Varying an antibody Fv against a YCII-related domain protein

The surface this antibody covered had two main parts: an exposed helix near the start of the target's sequence, and a loop running into a short helix near its end. A strand and a neighbouring loop formed one edge. The target was a YCII-related domain-containing protein from a yeast. All structures and binding effects here were model predictions, and experiments might show otherwise.

The target sequence: MSTEYNVVVFDKPNVDRLKVRSQHLAGIVSAVNSGVLTLGGAIYHDEAKTKFAGSTLQVAANSKQEVIDFLKTDVYYKEGIWDLDNAIIHPVGLAVRLPKKLDGVPDSFYNV

The starting heavy and light variable domains: VH: EVTLKESGPALVKPTQTLTLTCTFSGFTKSLSDIEVGWIRQPPGKALEWLANIFSANEKAYNPSLKNRLTISKDTSKNQVVLTMTNMDPVDTATYYCARDYFPWFVVWGQGTMVTVSS VL: DIQMTQSPSSLSASVGDRVTITCLASEDINKILAWYQQKPGKAPKLLIYAAKYLVSGVPSRFSGSGSGTDYTLTISSLQPEDFATYYCQQSHKTEYTFGGGTKVEIK

Computed backbone of the complex, before any changes:
Amino acid sequence: MSTEYNVVVFDKPNVDRLKVRSQHLAGIVSAVNSGVLTLGGAIYHDEAKTKFAGSTLQVAANSKQEVIDFLKTDVYYKEGIWDLDNAIIHPVGLAVRLPKKLDGVPDSFYNV
Amino acid sequence: EVTLKESGPALVKPTQTLTLTCTFSGFTKSLSDIEVGWIRQPPGKALEWLANIFSANEKAYNPSLKNRLTISKDTSKNQVVLTMTNMDPVDTATYYCARDYFPWFVVWGQGTMVTVSS
Amino acid sequence: DIQMTQSPSSLSASVGDRVTITCLASEDINKILAWYQQKPGKAPKLLIYAAKYLVSGVPSRFSGSGSGTDYTLTISSLQPEDFATYYCQQSHKTEYTFGGGTKVEIK
Repeated sequence: MSTEYNVVVFDKPNVDRLKVRSQHLAGIVSAVNSGVLTLGGAIYHDEAKTKFAGSTLQVAANSKQEVIDFLKTDVYYKEGIWDLDNAIIHPVGLAVRLPKKLDGVPDSFYNV
Repeated sequence: EVTLKESGPALVKPTQTLTLTCTFSGFTKSLSDIEVGWIRQPPGKALEWLANIFSANEKAYNPSLKNRLTISKDTSKNQVVLTMTNMDPVDTATYYCARDYFPWFVVWGQGTMVTVSS
Repeated sequence: DIQMTQSPSSLSASVGDRVTITCLASEDINKILAWYQQKPGKAPKLLIYAAKYLVSGVPSRFSGSGSGTDYTLTISSLQPEDFATYYCQQSHKTEYTFGGGTKVEIK
């Protein structure tokens, strides 16, 4: 039986994630479709969202080590973007989860 | 439902600067984390990507047009703006804006035809 | 930038035929490829993302496949409403590129 882990991982200083960001998304498509990655998004330094600070994720896994192994497959780890040594990783019990669609994404893109 | 609409001049003279706006309707959140691209299509020809503006206000441009293009967001007006300098008759095309659910264009505007002639 | 060579540039086929359209990328794009359908006078519409996943509501006669540099869009049984031009597009690099398009005509 798997549980969901909340992940906060910040980027290392002086990195440019845009160079590999498309490759990052390719690496998560199968994880999303298999239910391993249940939430993902960017963290920003500022409220105007002009500077990337890192990533927030929720990952379904059987242990914290499986979460770490999953994160190490990501191009952001492999290309030295993520500061994985300082990542915050905890199992979570979700009390509320509401379906909320993203602005500007048509209903046809959601398979629910 | 979010929709996109391109606006700008239908006719531009050679050497002038084209300014196009993409206006979002039905949007409930700040445009600041919405990613948008511009694509053009000359009559009877293939699609050509022009520019993108990403979250974190990062930008990318078609390398062959980079010196002529500027893309920006105006979050107070829910608009994305493209400027293209030194227009030429070969730039005659339909211009589209599209919502980039990075990295795929999931919603397109209807397009606006821009003719460049003297 | 990454060049996308799409073939054929046009084709004619009968209703019920199997149609295959190919895109060749100048370098490995790791399946970060979309297929769009465009009908005359209309904006393009996304059909397939990440090389093989159909957008919800796209008929199951459409399928995508491929890896590396070679990608295909297949229509298993062509219907009259599939009259359109089809474009592939890579977004592996942030300088996106489209294929030249394939116009599908019914005989």

Numbering ran sequentially along each chain, without a standard antibody scheme. Each candidate was made from, and compared with, the best design so far, called the current lead.

The first candidate put leucine in place of heavy Ser55, in CDR-H2, and was expected to help binding greatly. Serine had hydrogen-bonded to target Tyr44, whereas leucine lay against target Phe52. The larger side chain may have filled this aromatic edge better, even though light Val55 and Ser56 lost contacts elsewhere. This became the current lead.

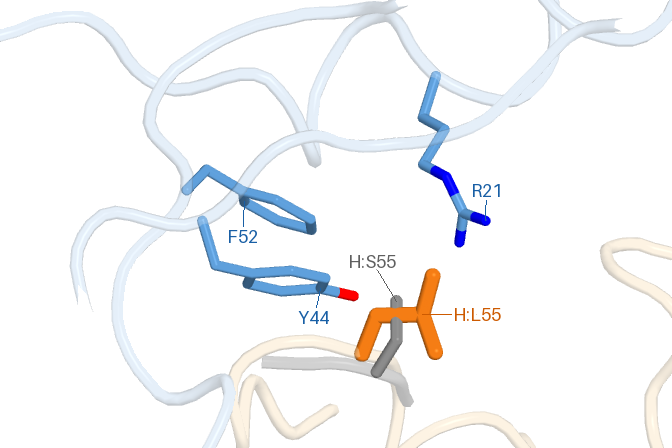
Leucine (orange) in place of heavy Ser55 (gray), with target Arg21, Tyr44 and Phe52 in blue. Dashes in these pictures mark polar contacts in a single prediction; the text follows the consensus of the predictions, so the two can differ.

Glutamine in place of heavy Lys29, in CDR-H1, was expected to make little difference. In the current lead, lysine had no stable contact. Glutamine touched target Leu102 and hydrogen-bonded with target Asp103, but heavy Val2 and Arg99 came away from target Gly104, perhaps cancelling the gain. The lead stayed as it was.

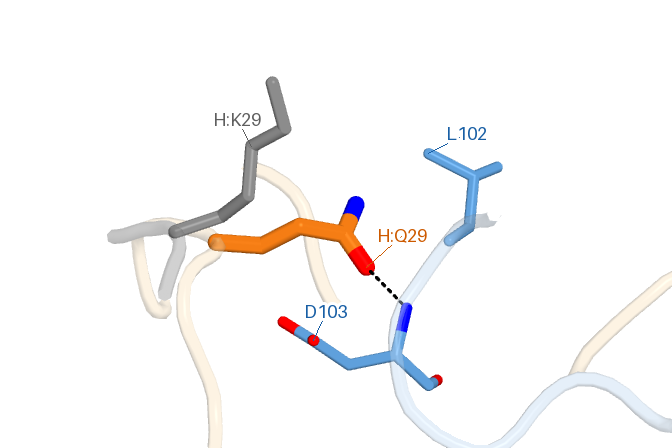
Glutamine in place of heavy Lys29, with target Leu102 and Asp103.

Phenylalanine in place of heavy Tyr101 and isoleucine in place of heavy Val106, both in CDR-H3, were together expected to hurt. Isoleucine kept valine's contacts with target Pro106 and Phe109. Phenylalanine, lacking tyrosine's hydroxyl, still met target Val105 and Phe109 but no longer reached target Leu102. Neither substitution could be blamed separately, and both were dropped.

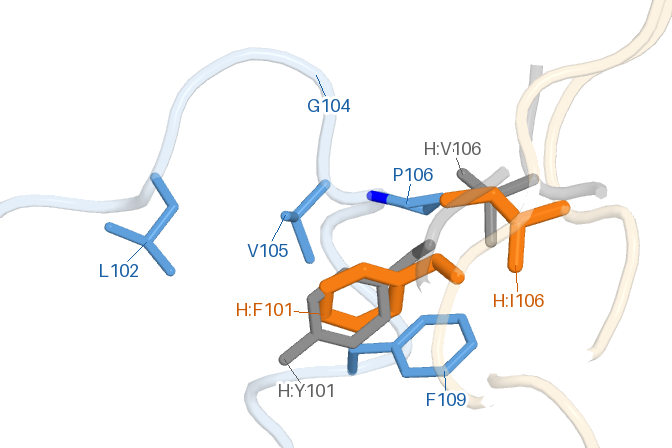
Phenylalanine in place of heavy Tyr101 and isoleucine in place of heavy Val106, with target Leu102, Gly104, Val105, Pro106 and Phe109.

Next came asparagine in place of both heavy Phe102, in CDR-H3, and light His92, in CDR-L3, a pairing expected to hurt. The light asparagine hydrogen-bonded to target Gln23, where histidine had simply rested. The heavy asparagine still touched target Leu25, but a polar amide plausibly suited that greasy neighbour less than a ring had. The effects could not be separated, and neither was kept.

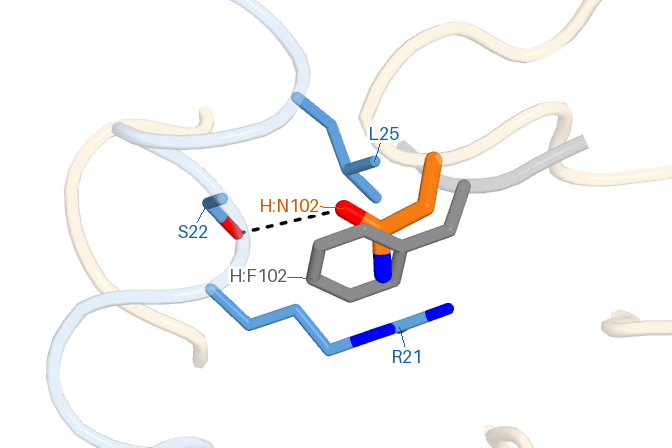
Asparagine in place of heavy Phe102, with target Arg21, Ser22 and Leu25.

Glutamine in place of heavy Lys29 returned alongside leucine in place of heavy Phe102, and the combination was expected to help. Glutamine again engaged target Leu102 and Asp103. Where phenylalanine had touched only target Leu25, leucine also reached target Ile28 and Phe109, spanning both helices. Since glutamine alone had been neutral, leucine's branched hydrocarbon probably made the difference, though the two may have cooperated. Both entered the current lead.

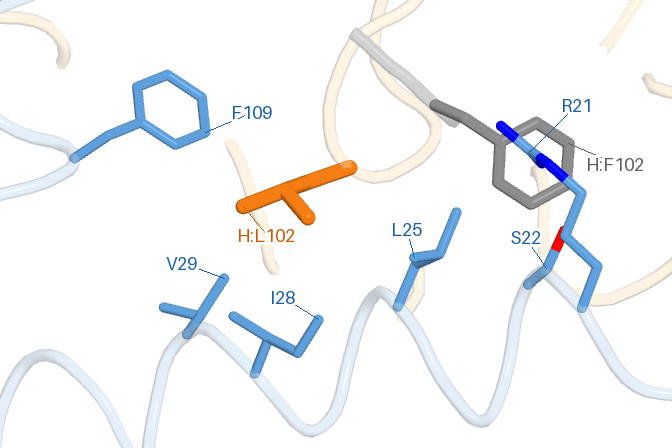
Leucine in place of heavy Phe102, with target Arg21, Ser22, Leu25, Ile28, Val29 and Phe109.

Valine in place of heavy Pro103, also in CDR-H3, was expected to help. Both residues sat against target Ser22 and Leu25, so their contacts did not explain the result. Removing proline's rigid ring may have let the loop settle differently. Elsewhere, heavy Gln29 drew against target Asp103, while heavy Phe54 and light Tyr96 let go of target Arg21. Valine was carried forward.

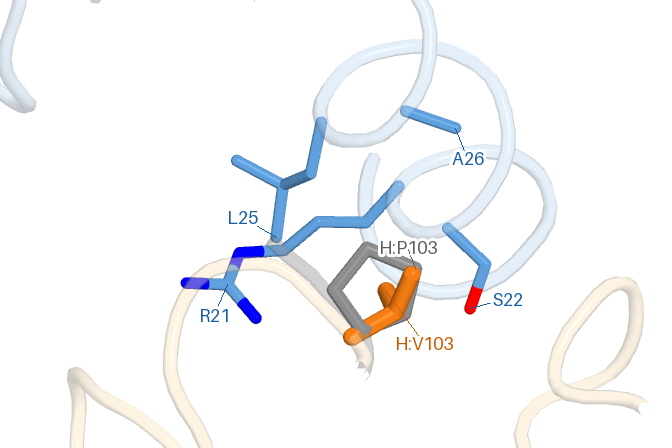
Valine in place of heavy Pro103, with target Arg21, Ser22, Leu25 and Ala26.

With threonine in place of heavy Leu55 and aspartate in place of light Lys93, binding was expected to stay about the same. Threonine exchanged leucine's contact with target Phe52 for hydrogen bonds to target Tyr44 and Arg21, the latter a bond the starting serine had lacked. That may have been an even trade, although the CDR-L3 substitution could have contributed despite both lysine and aspartate only grazing target Ser22. Neither was retained.

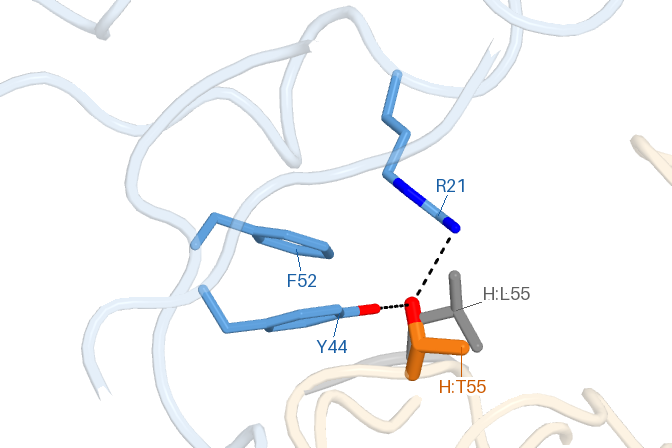
Threonine in place of heavy Leu55, with target Arg21, Tyr44 and Phe52.

Lysine in place of heavy Ala56, in CDR-H2, was expected to hurt badly. Alanine had nestled against target Thr50 and Phe52, and lysine additionally met target Lys51. A long, positive side chain probably crowded this loop or was repelled by its lysines. Alanine stayed.

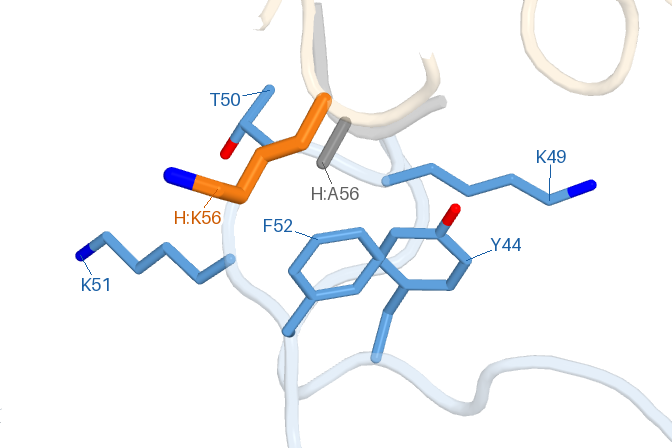
Lysine in place of heavy Ala56, with target Tyr44, Lys49, Thr50, Lys51 and Phe52.

Little change was expected from methionine in place of heavy Phe27, in CDR-H1. The ring had leaned on target Asp103, which methionine scarcely reached, suggesting that this contact contributed little. The current lead stood.

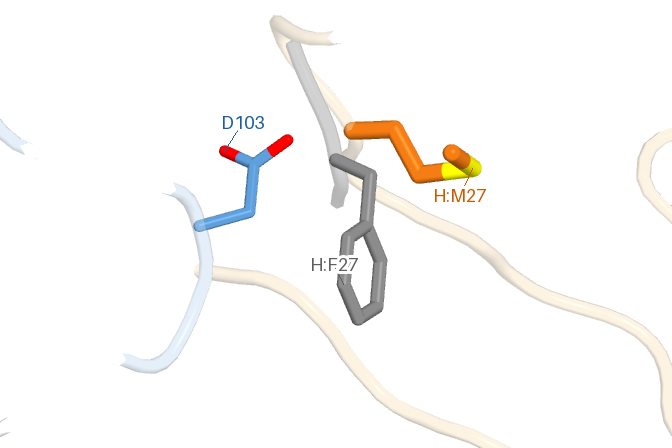
Methionine in place of heavy Phe27, with target Asp103.

Arginine in place of heavy Phe27 was expected to neither help nor hurt. Despite its opposite charge, it merely brushed target Asp103 and formed no salt bridge to replace the ring's contact. It was not adopted.

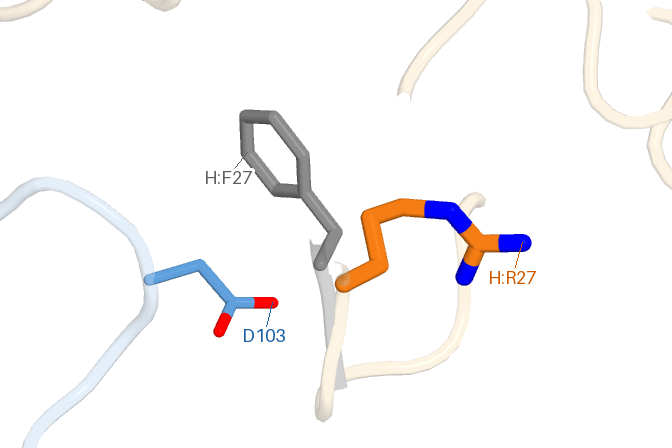
Arginine in place of heavy Phe27, with target Asp103.

In the light framework, methionine in place of Tyr49 was expected to hurt severely. Tyrosine had lain against target Val29, Ser108 and Phe109, hydrogen-bonding to that serine's backbone and side chain. Methionine kept only the Phe109 contact, and heavy Trp104 also lost target Ala26 and Val29. The ring and hydroxyl seemed to organize a junction that a flexible side chain could not, and tyrosine remained.

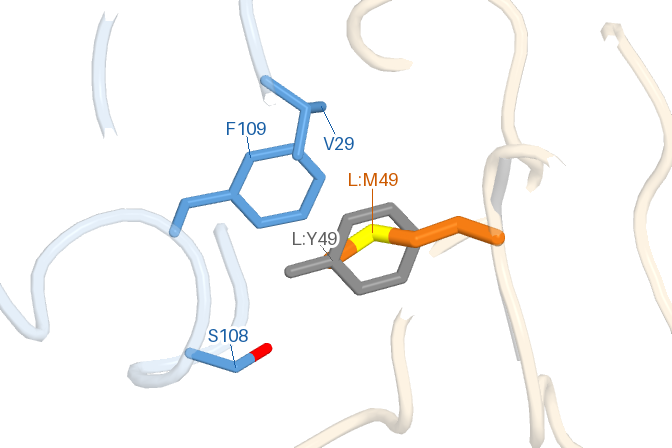
Methionine in place of light Tyr49, with target Val29, Ser108 and Phe109.

Aspartate in place of heavy Glu35, in CDR-H1, was expected to be neutral. The shorter acid preserved the salt bridge to target Arg21, so the pairing apparently tolerated either length. The lead kept glutamate.

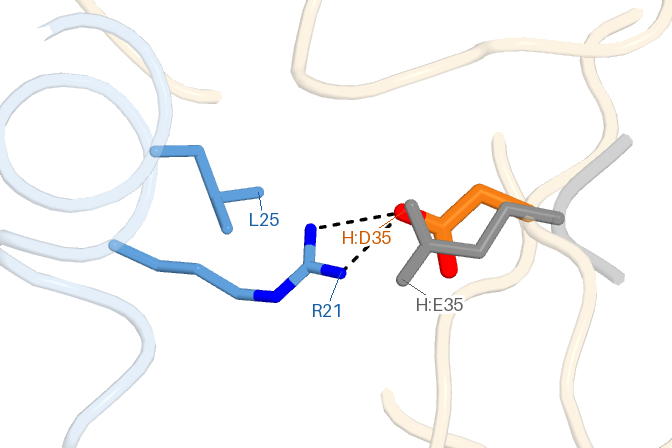
Aspartate in place of heavy Glu35, with target Arg21 and Leu25.

A candidate with phenylalanine in place of heavy Tyr101 and glutamine in place of light Val55 was expected to hurt. Phenylalanine again lost target Leu102. Glutamine, in CDR-L2, kept valine's contact with target Pro106 and hydrogen-bonded to target Ser108, but light Ser56 lost bonds to the backbone of target Asp107 and Ser108. Either substitution could have been responsible, and both were set aside.

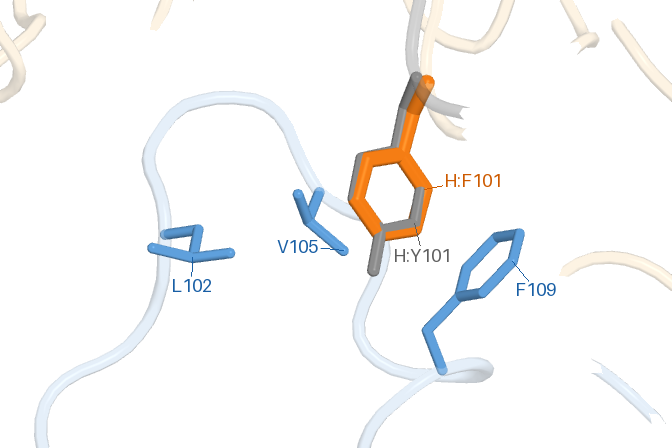
Phenylalanine in place of heavy Tyr101, with target Leu102, Val105 and Phe109.

Putting asparagine in place of heavy Val103 was expected to hurt. It kept valine's contacts with target Ser22 and Leu25 and added a hydrogen bond to that serine's backbone. However, neighbouring heavy Trp104 came off target Ala26 and Val29, and the new bond probably did not repay that lost packing. Valine stayed.

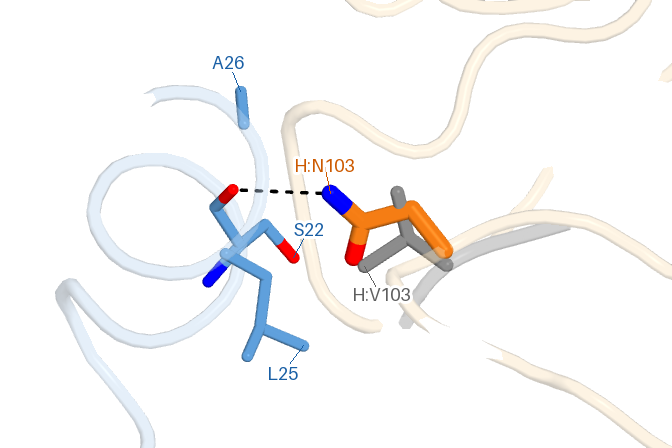
Asparagine in place of heavy Val103, with target Ser22, Leu25 and Ala26.

Arginine in place of light Tyr53, in CDR-L2, was expected to leave binding much as it was. Both rested on target Val29, with arginine's hydrocarbon stem perhaps standing in for the ring. The lead was unchanged.

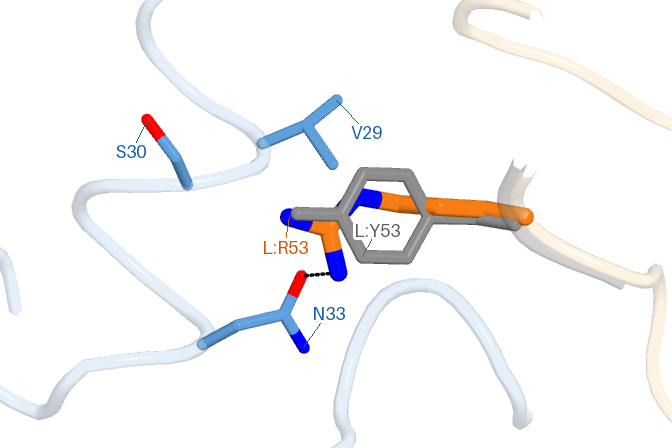
Arginine in place of light Tyr53, with target Val29, Ser30 and Asn33.

Leucine in place of heavy Tyr101 was expected to hurt greatly. It held target Val105 and Phe109 but fell short of target Leu102, while light Tyr49 loosened from target Ser108. Hydrophobicity alone seemed insufficient here without tyrosine's reach and flat shape, and leucine was dropped.

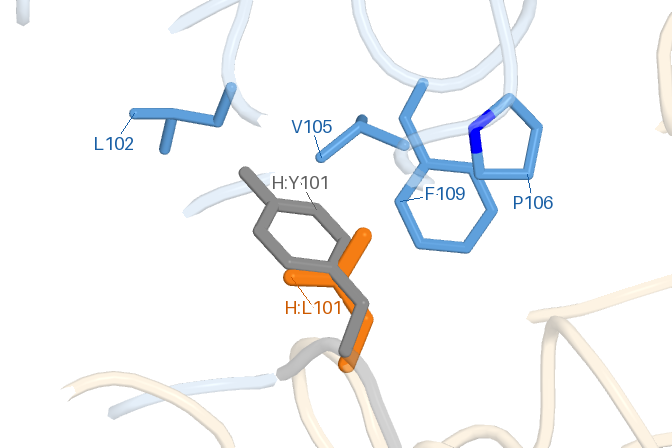
Leucine in place of heavy Tyr101, with target Leu102, Val105, Pro106 and Phe109.

No clear effect was expected from glutamine in place of heavy Ser32, in CDR-H1. Serine had skimmed target Lys49, while glutamine hydrogen-bonded to the backbone of target Ala48. At this edge, the bond may simply have replaced one with water. Serine was kept.

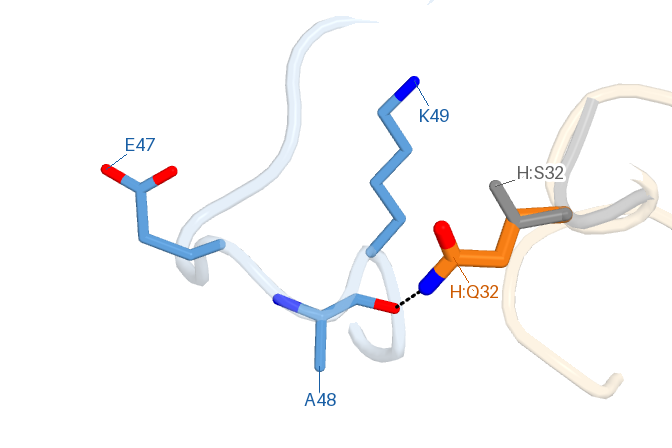
Glutamine in place of heavy Ser32, with target Glu47, Ala48 and Lys49.

Lysine in place of heavy Phe27 was expected to change little. Like methionine and arginine, it hardly met target Asp103, where the ring had rested, again suggesting a tolerant position. It was not carried forward.

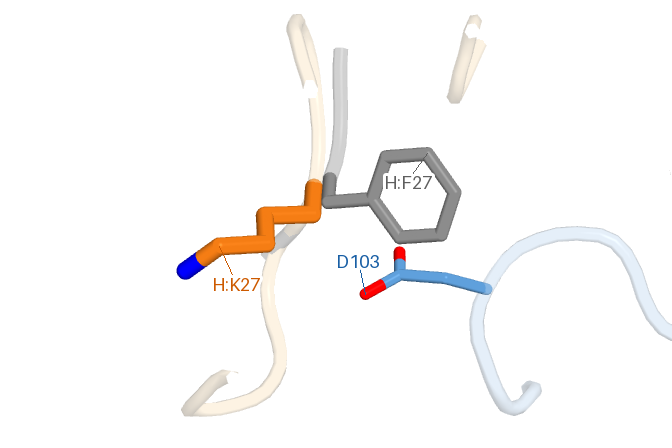
Lysine in place of heavy Phe27, with target Asp103.

The best design overall carried glutamine in place of Lys29, leucine in place of Ser55, leucine in place of Phe102 and valine in place of Pro103, all in the heavy chain. Together they were expected to help greatly relative to the start, and the interface was predicted with confidence.

Its sequences: VH: EVTLKESGPALVKPTQTLTLTCTFSGFTQSLSDIEVGWIRQPPGKALEWLANIFLANEKAYNPSLKNRLTISKDTSKNQVVLTMTNMDPVDTATYYCARDYLVWFVVWGQGTMVTVSS VL: DIQMTQSPSSLSASVGDRVTITCLASEDINKILAWYQQKPGKAPKLLIYAAKYLVSGVPSRFSGSGSGTDYTLTISSLQPEDFATYYCQQSHKTEYTFGGGTKVEIK

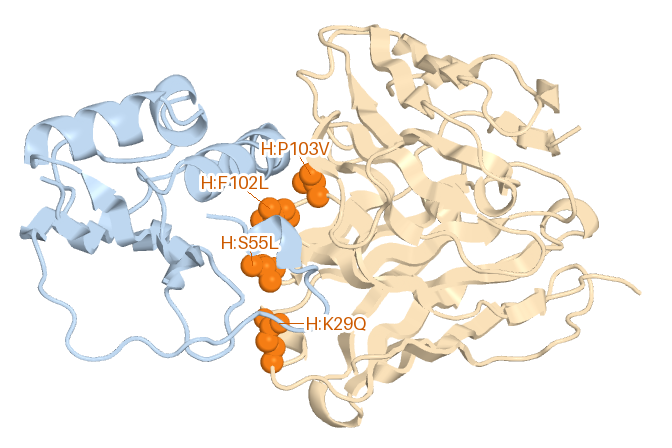
The whole final complex, with the target pale blue, the binder pale orange and the side chains that differ from the start as orange spheres.

The predictions favored a binder with a hydrophobic CDR-H3 between the target's helices: leucine at heavy 102 against target Leu25, Ile28 and Phe109, valine at heavy 103 beside it, and heavy Trp104 seated on target Ala26 and Val29. They also favored tyrosine at heavy 101, reaching target Leu102, and at light 49, combining packing with hydrogen bonds to target Ser108.

Around that core, they favored a small residue at heavy 56 and leucine over serine at heavy 55, with threonine a possible alternative. Either acid at heavy 35 paired with target Arg21, while heavy 27, heavy 32 and light 53 tolerated the substitutions tried. The things to avoid were a long, positive side chain at heavy 56, a polar amide at heavy 103 and possibly heavy 102, and a nonaromatic replacement for either core tyrosine.